Binding a fungal CENP-V/GFA domain with a nanobody

A tyrosine on a β-strand, with its broad ring and polar tip, is the landmark of this site on a CENP-V/GFA domain-containing protein from Hypocreomycetidae. Every structure and effect on binding described here comes from computation, not experiment.

Target: MDPNNVPYECYCHCGATAFKIHHPALKSTTSKPPAPVLSCDCSICAINGYLLIYVFRDQVEFIRGWDDLKNYEFASKTRDHKFCGVCGTSVAIDYRGLLKAGDVIGVNARVIQGVDIKTLNLEVFDGKAYQAQYNRQHK

Starting nanobody: EVQLVESGGGVVQPGGSLRLSCVASRIFEIGYVMAWYRQTPGNQRDWLATIKGSGSTIYADSVKGRFTVSRDNAKNTVYLQMNSLRPEDTALYYCRDEYFGYWGQGTLVTVSS

Predicted structure:
């Protein structure tokens, strides 16, 4: 565990899904800028409002409801866009262990408690270009 | 396998220069937002500089004007150019991928006469 990681509680709007993560601080500290948050402009990320941070699956404390989340898959169907079937919250993207970075989960920062979305250190990613290229290669 | 490998450390006199390199395995999955840190014995790693995918850079006050971070995407490499080195810059220097949190092994810089 990186000693600079801090704990965060995560839940959907209705609370049916809850989990805890550790991640570098999402707000400024006296010694460094806030950890970056990925703002992808591809259609699914724009429509669902994903603001993504990444955590390793084996370091997530799943409390309740993760296995009850609904999955939306499209194109190559290699990614589960997980949302709460009760309240509709877009919770996370599960990459199913297929990223070379490791078995990570992309958590929507909107479900992280104690975080002011307006102050996030957003890094814009051209997801439209990436998704179009990916879809052409995997059709 | 995901790896970050730093290189370019060594011994240099005060006022000298060194260029560190950090080779990352992939730009899109790792190395998109990269940072340099340094560590002295008994202390936590101090953040020095960040370079984003856009090319924009941010520096800690202690190194602003002396250190420059840059990247070569064709080589999956991030550089730290260190000029006007001082004895207090002596440290183990690390690169880090700021999205997934991978660290390199570190490269030692010693500034002494």
């Amino acid at each position: 565990m990186d000693p600079n990681n801090v704990p965060y509680e995560c839940y959907c709007h209705c609370g049916a899904t809850a989990f805890k993560i550790h991640h570098p601080a999402l707000k400024s500290t006296t010694s460094k800028p806030p950890a970056p948050v990925l703002s992808c402009d591809c259609s699914i990320c724009a429509i669902n409002g994903y603001l993504l941070i990444y955590v390793f699956r084996d370091q997530v404390e799943f409390i309740r409801g993760w296995d009850d989340l609904k999955n939306y898959e499209f194109a190559s169907k290699t990614r589960d866009h997980k949302f709460c079937g009760v309240c509709g919250t877009s919770v996370a993207i599960d990459y199913r262990g297929l990223l070379k970075a490791g078995d990570v989960i992309g958590v929507n920062a909107r479900v992280i408690q104690g975080v002011d979305i307006k102050t996030l250190n957003l890094e814009v990613f051209d997801g439209k270009a990436y998704q179009a290229q990916y879809n052409r290669q995997h059709k | 396998e995901v790896q970050l490998v730093e290189s370019g450390g060594g011994v240099v006199q005060p006022g000298g220069s060194l260029r560190l390199s950090c080779v990352a395995s992939r730009i899109f999955e790792i190395g998109y937002v990269m940072a340099w840190y340094r560590q002295t014995p008994g202390n936590q790693r101090d953040w020095l500089a960040t370079i984003k995918g856009s090319g924009s850079t941010i520096y800690a006050d202690s190194v602003k004007g002396r250190f420059t971070v840059s990247r070569d995407n064709a080589k999956n490499t991030v550089y730290l150019q260190m000029n006007s080195l001082r004895p207090e810059d002596t440290a183990l220097y690390y690169c880090r991928d700021e999205y997934f949190g991978y660290w390199g092994q570190g490269t030692l810089v010693t500034v002494s006469s």

Numbering is sequential along each chain, not by an antibody scheme. The landmark is target Tyr54, initially contacted by Tyr99 and Phe100 in the binder's CDR3 loop. Mutations always belong to the binder, and each variant is built on and compared with the current lead, initially the starting nanobody.

Variant 1. p.Ser54Met is predicted to be damaging. The CDR2 serine grazes target Glu123, whereas methionine finds no lasting partner, so its hydrophobic chain probably goes unused. Binder Tyr102 also loses its hydrogen bond to the backbone of target Ala101.

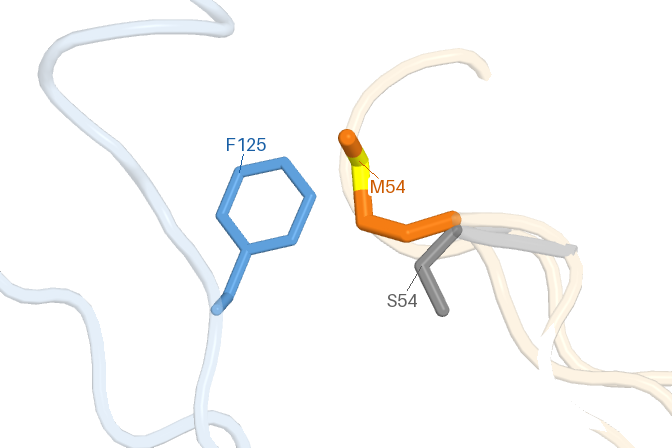
p.Ser54Met near target Phe125, with the old binder overlaid on the new pose; the old side chain is gray, the new one orange and target residues blue. Here and below, any dashes link polar atoms that lie close in one sampled model; some don't hold up in repeat predictions, and the text doesn't count them.

Variant 2. p.Glu98Arg brings a predicted loss. The CDR3 glutamate rests against target Pro36, while arginine forms a salt bridge with target Glu123. The nanobody adopts a different pose, so this charge reversal cannot be read as simply adding an ion pair.

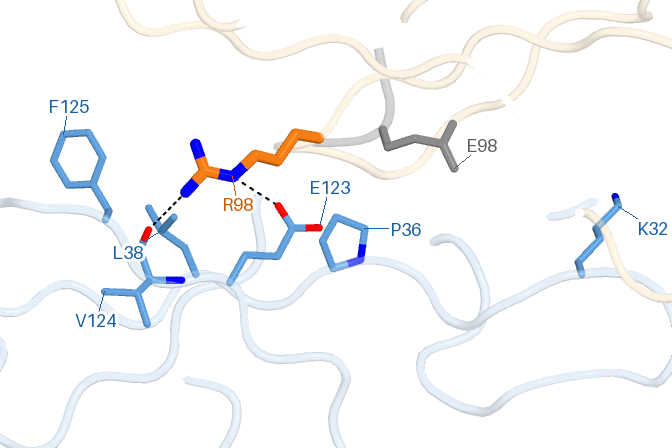
p.Glu98Arg with target Lys32, Pro36 and Glu123.

Variant 3. p.Arg96Gly/p.Glu98Asp is predicted to be damaging. In CDR3, glycine removes the salt bridge to target Asp2, along with an unfavorable approach to target Lys32. Aspartate leaves target Pro36 and pairs with that lysine. The exchange of salt bridges apparently does not pay, though the mutations' effects cannot be separated.

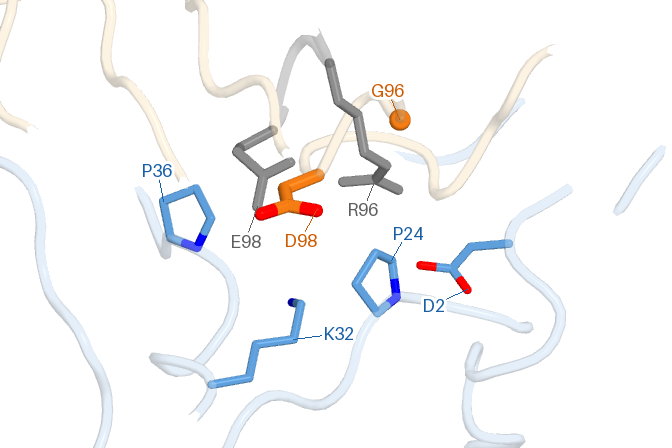
p.Arg96Gly/p.Glu98Asp with target Asp2, Lys32 and Pro36.

Variant 4. p.Phe100Tyr is predicted to be tolerated, with little change. Both rings lie against target Tyr54, Ala101 and Val104, and the added hydroxyl makes no new hydrogen bond. The starting design remains the current lead.

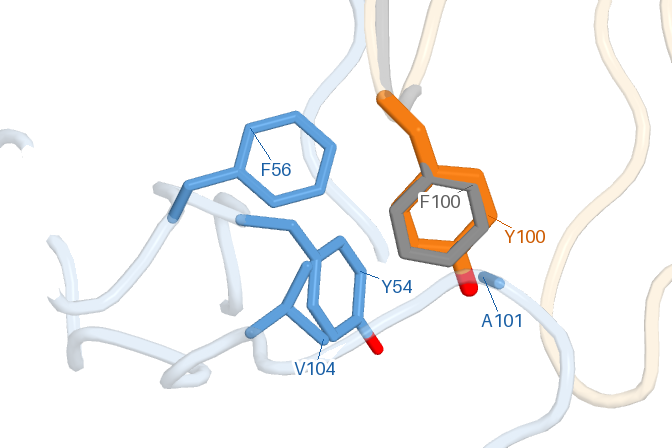
p.Phe100Tyr with target Tyr54, Ala101 and Val104.

Variant 5. For p.Arg96Gln, the result is a predicted loss. Neutral glutamine only brushes target Asp2 and Lys32, and the pose shifts. This single mutation suggests that arginine's salt bridge to Asp2 is worth more than relief from the nearby positive charge.

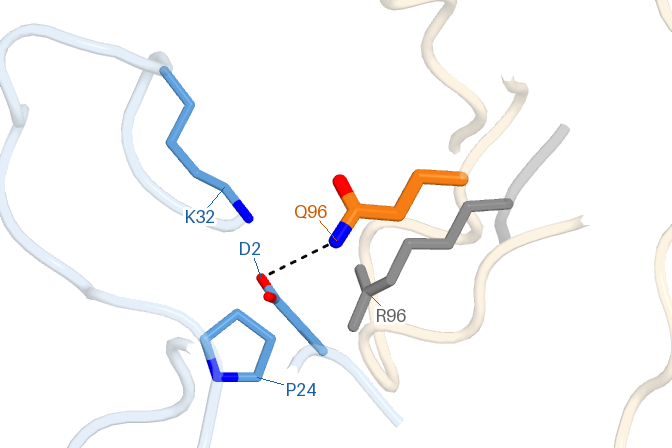
p.Arg96Gln with target Asp2, Pro24 and Lys32.

Variant 6. p.Tyr99Asp/p.Phe100Thr is predicted to be severely damaging. Tyr99 covers target Pro36, Leu38 and Tyr54, whereas aspartate offers only a backbone hydrogen bond to target His23. Threonine touches target Phe56 but abandons the phenylalanine's partners. Small polar residues probably leave this hydrophobic surface poorly covered.

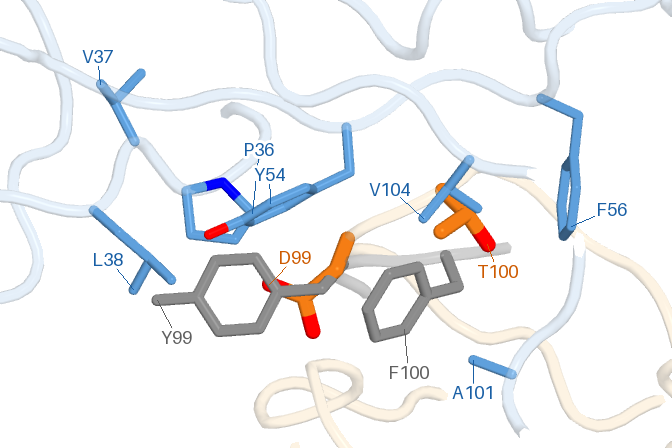
p.Tyr99Asp/p.Phe100Thr with target Pro36, Leu38, Tyr54 and Phe56.

Variant 7. p.Val33Tyr is predicted to be tolerated, without a gain. The CDR1 tyrosine keeps valine's contacts with target Pro36 and Glu123 and adds a hydrogen bond to target Asn121. Binder Lys52 and Gly53 lose their bonds to Asn121 and Glu123, respectively, which may cancel the benefit. The current lead keeps valine.

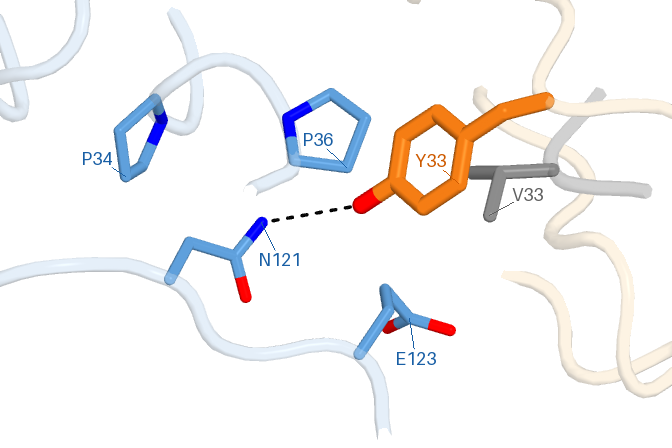
p.Val33Tyr with target Pro36, Asn121 and Glu123.

Variant 8. p.Thr50Met/p.Tyr102Arg gives a predicted loss. Methionine in CDR2 turns a glancing contact with target Pro33 into a firmer one. Arginine in CDR3 preserves tyrosine's contact with target Phe56 and its hydrogen bond to the target's Ala101 backbone. These contacts do not explain the outcome.

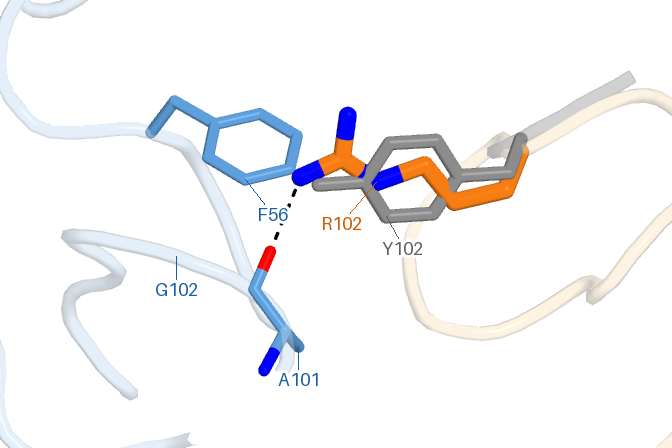
The p.Tyr102Arg mutation with target Phe56, Ala101 and Gly102.

Variant 9. p.Phe28Leu/p.Tyr102Trp is predicted to be damaging. Neither residue at CDR1 position 28 engages the target consistently. Tryptophan leans on target Ala101 but gives up the hydrogen bond there and the contact with target Phe56. The larger ring may fit badly, although it is not tested alone.

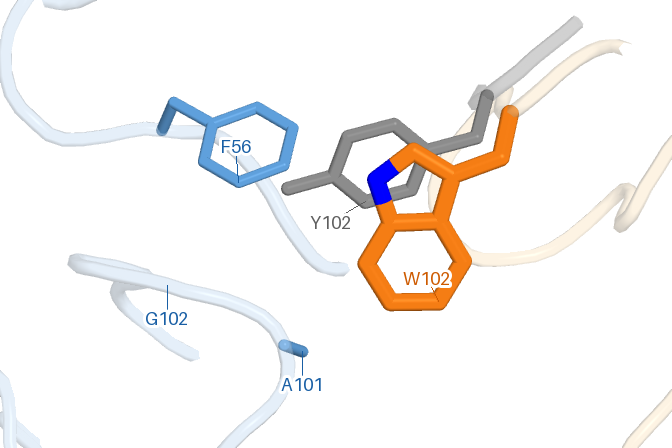
The p.Tyr102Trp mutation with target Phe56, Ala101 and Gly102.

Variant 10. p.Ile30Phe is predicted to be advantageous. The CDR1 isoleucine has no stable partner, but phenylalanine settles among target Leu38, Tyr54, Tyr95, Leu99, Phe125 and Tyr130. A large, flat ring plausibly fills an aromatic-rich pocket that the shorter, branched chain leaves open. This variant becomes the current lead.

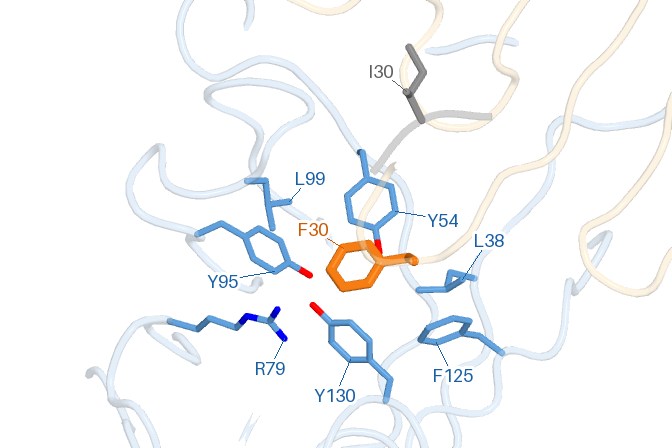
p.Ile30Phe with target Leu38, Tyr54, Tyr95, Leu99, Phe125 and Tyr130, the old binder overlaid on the new pose.

Variant 11. A large predicted loss follows p.Val33Ile/p.Lys52Leu. Isoleucine retains valine's contacts with target Pro36 and Glu123. In CDR2, leucine loses lysine's hydrogen bond to target Asn121 and only skims Glu123. Removing a positive charge beside that glutamate is a plausible cause, but neither mutation is isolated.

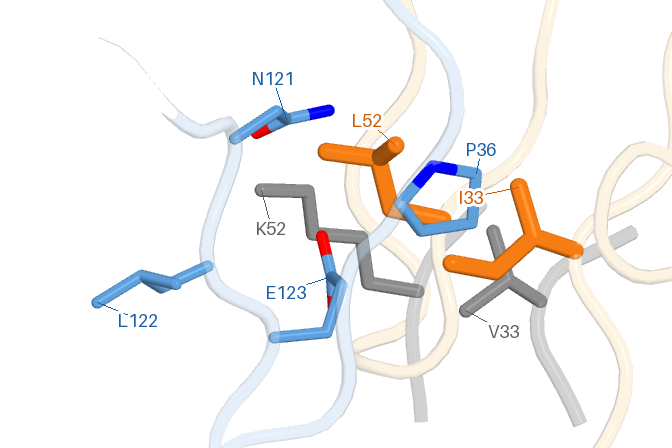
p.Val33Ile/p.Lys52Leu with target Pro36, Asn121 and Glu123.

Variant 12. p.Phe100Leu is predicted to be tolerated, leaving binding about level. Leucine keeps target Tyr54 and Val104 and trades target Ala101 for Phe56. Hydrophobic bulk, rather than aromaticity, seems to be the requirement here. The current lead is unchanged.

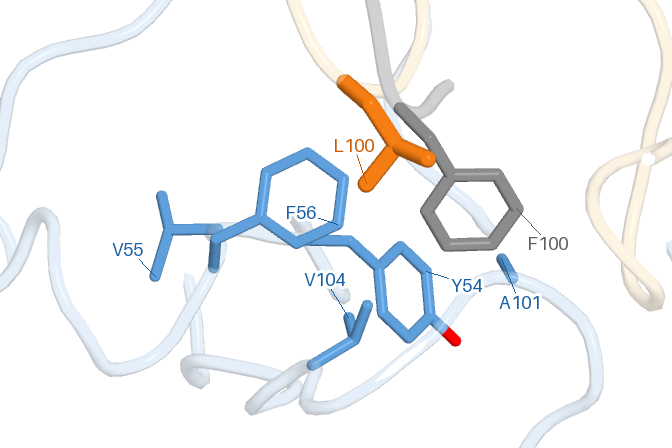
p.Phe100Leu with target Tyr54, Phe56, Ala101 and Val104.

Variant 13. p.Phe100Asn is predicted to be severely damaging. Asparagine contacts only target Phe56, releasing target Tyr54, Ala101 and Val104. It resembles leucine in shape, so the contrast suggests that its polar amide suits this nonpolar patch poorly.

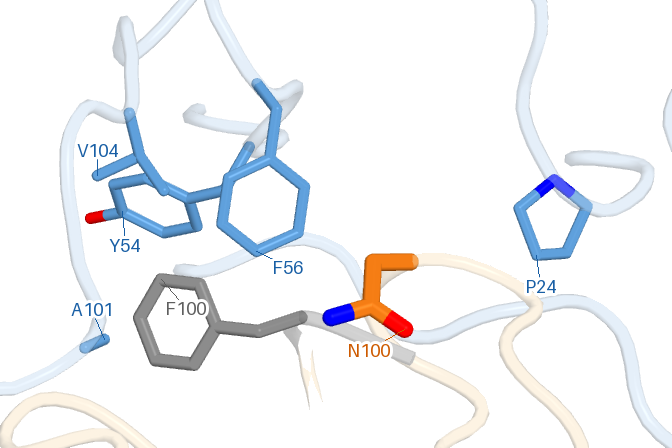
p.Phe100Asn with target Tyr54, Phe56, Ala101 and Val104.

Variant 14. p.Phe30Val/p.Ser54Arg produces a predicted loss. Valine, like the original isoleucine, fails to engage the pocket around target Tyr95 and Phe125. Arginine merely keeps serine's backbone hydrogen bond to target Glu123. The vacated pocket is the likelier cause, though arginine may contribute.

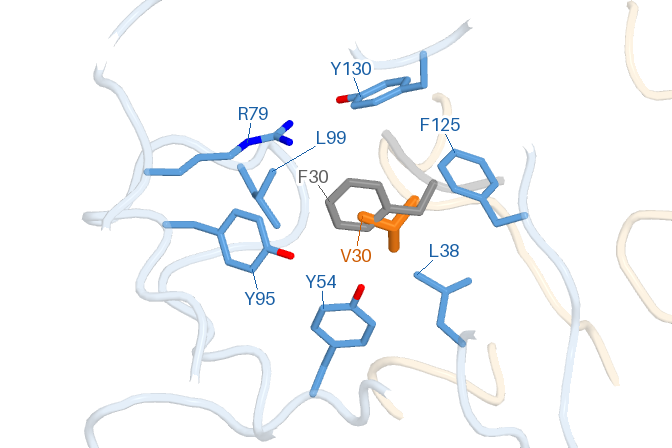
The p.Phe30Val mutation with target Leu38, Tyr54, Tyr95, Leu99, Phe125 and Tyr130.

Variant 15. With p.Ile27Thr/p.Phe100Lys comes a large predicted loss. In CDR1, threonine is as marginal at target Lys100 as isoleucine. The new lysine lies along target Tyr54 and Phe56 but misses target Ala101 and Val104. A charge probably suits this patch as poorly as an amide, although threonine's share is unknown.

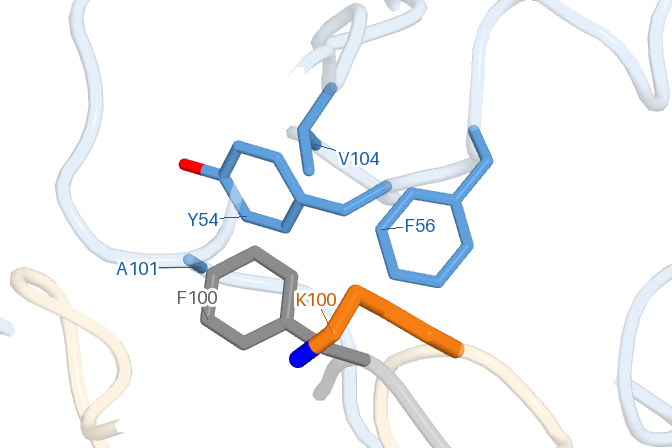
The p.Phe100Lys mutation with target Tyr54, Phe56, Ala101 and Val104.

Variant 16. p.Phe100Leu/p.Tyr102Ser yields a predicted gain. Leucine sits against target Phe56 and Val104, while serine only brushes Phe56 and surrenders tyrosine's hydrogen bond to target Ala101. Binder Val2 and Arg26 now bond to the backbones of target Ala101 and Lys100, respectively. Since leucine alone changes little, the gain points to serine or the combination, perhaps by making room for that target loop. Both mutations enter the current lead.

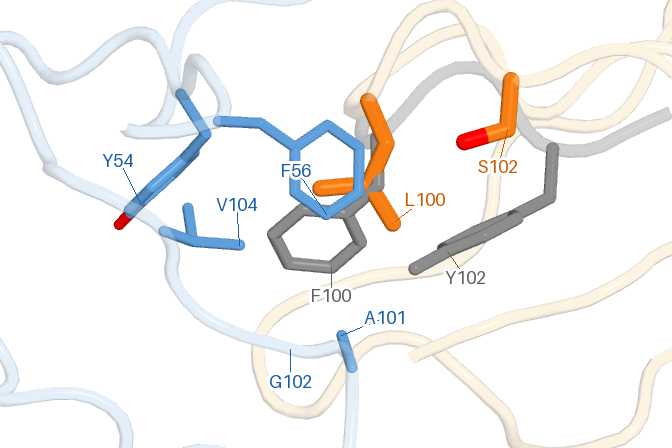
p.Phe100Leu/p.Tyr102Ser with target Phe56, Ala101 and Val104.

Variant 17. p.Tyr99Ser/p.Leu100Phe is predicted to be damaging. Serine loses tyrosine's hold on target Pro36, Leu38 and Tyr54, while phenylalanine adds target Tyr54 and Val55 to leucine's partners. The Val2 and Arg26 bonds just gained also disappear. Phenylalanine and leucine perform alike in variant 12, so suspicion falls on the missing tyrosine, although the background now differs.

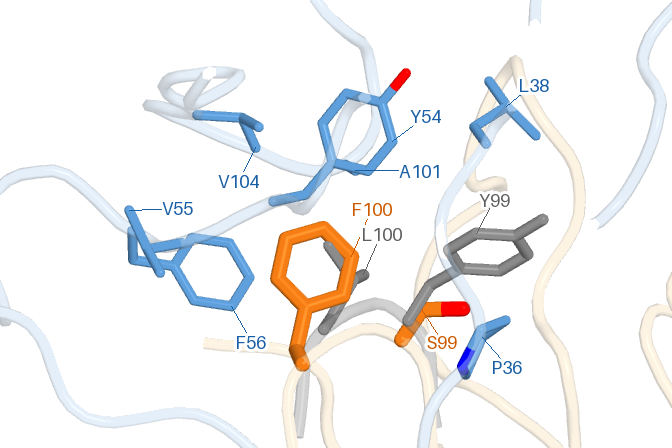
p.Tyr99Ser/p.Leu100Phe with target Pro36, Leu38, Tyr54, Val55 and Phe56.

Variant 18. p.Val33Leu/p.Arg96Thr is predicted to be severely damaging. Leucine maintains the contact with target Pro36, but threonine forfeits arginine's salt bridge to target Asp2, hydrogen bond to Asn5 and contact with Pro24. Framework Arg45 pairs with Asp2 instead, without rescuing the design. The result agrees with variant 5, though leucine may share the cost.

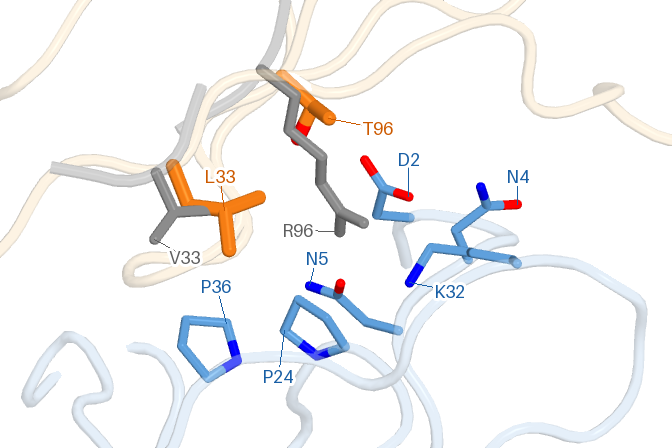
p.Val33Leu/p.Arg96Thr with target Asp2, Asn5, Pro24 and Pro36.

The best design overall is variant 16, carrying p.Ile30Phe/p.Phe100Leu/p.Tyr102Ser. It shows a large predicted gain over the start, and its interface is modelled with confidence.

Final nanobody: EVQLVESGGGVVQPGGSLRLSCVASRIFEFGYVMAWYRQTPGNQRDWLATIKGSGSTIYADSVKGRFTVSRDNAKNTVYLQMNSLRPEDTALYYCRDEYLGSWGQGTLVTVSS

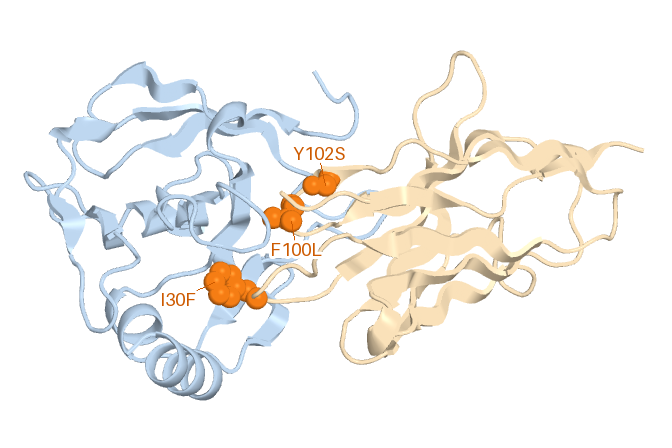
The whole final complex, with the target pale blue, the binder pale orange and side chains that differ from the start as orange spheres.

The predictions favor hydrophobic coverage around target Tyr54. Binder position 30 does best with phenylalanine in the pocket lined by target Tyr95, Phe125 and Tyr130. Position 100 accepts leucine, phenylalanine or tyrosine near target Phe56 and Val104. Paired mutations also support keeping binder Tyr99 over target Pro36 and Leu38.

Around this core, the models favor binder Arg96 opposite target Asp2 and Glu98 against target Pro36. More tentatively, they favor Lys52, which ends in a salt bridge with target Glu123, and a small serine at 102 alongside Leu100, with the binder's Val2, Arg26 and Glu29 bonding to the target backbone at Lys100 and Ala101.

They disfavor short branched chains at binder position 30, small polar or charged residues at 99 and 100, methionine at 54, loss of Arg96 and charge reversal at 98. A new salt bridge or hydrogen bond is no guarantee of a predicted gain when existing contacts are traded for it.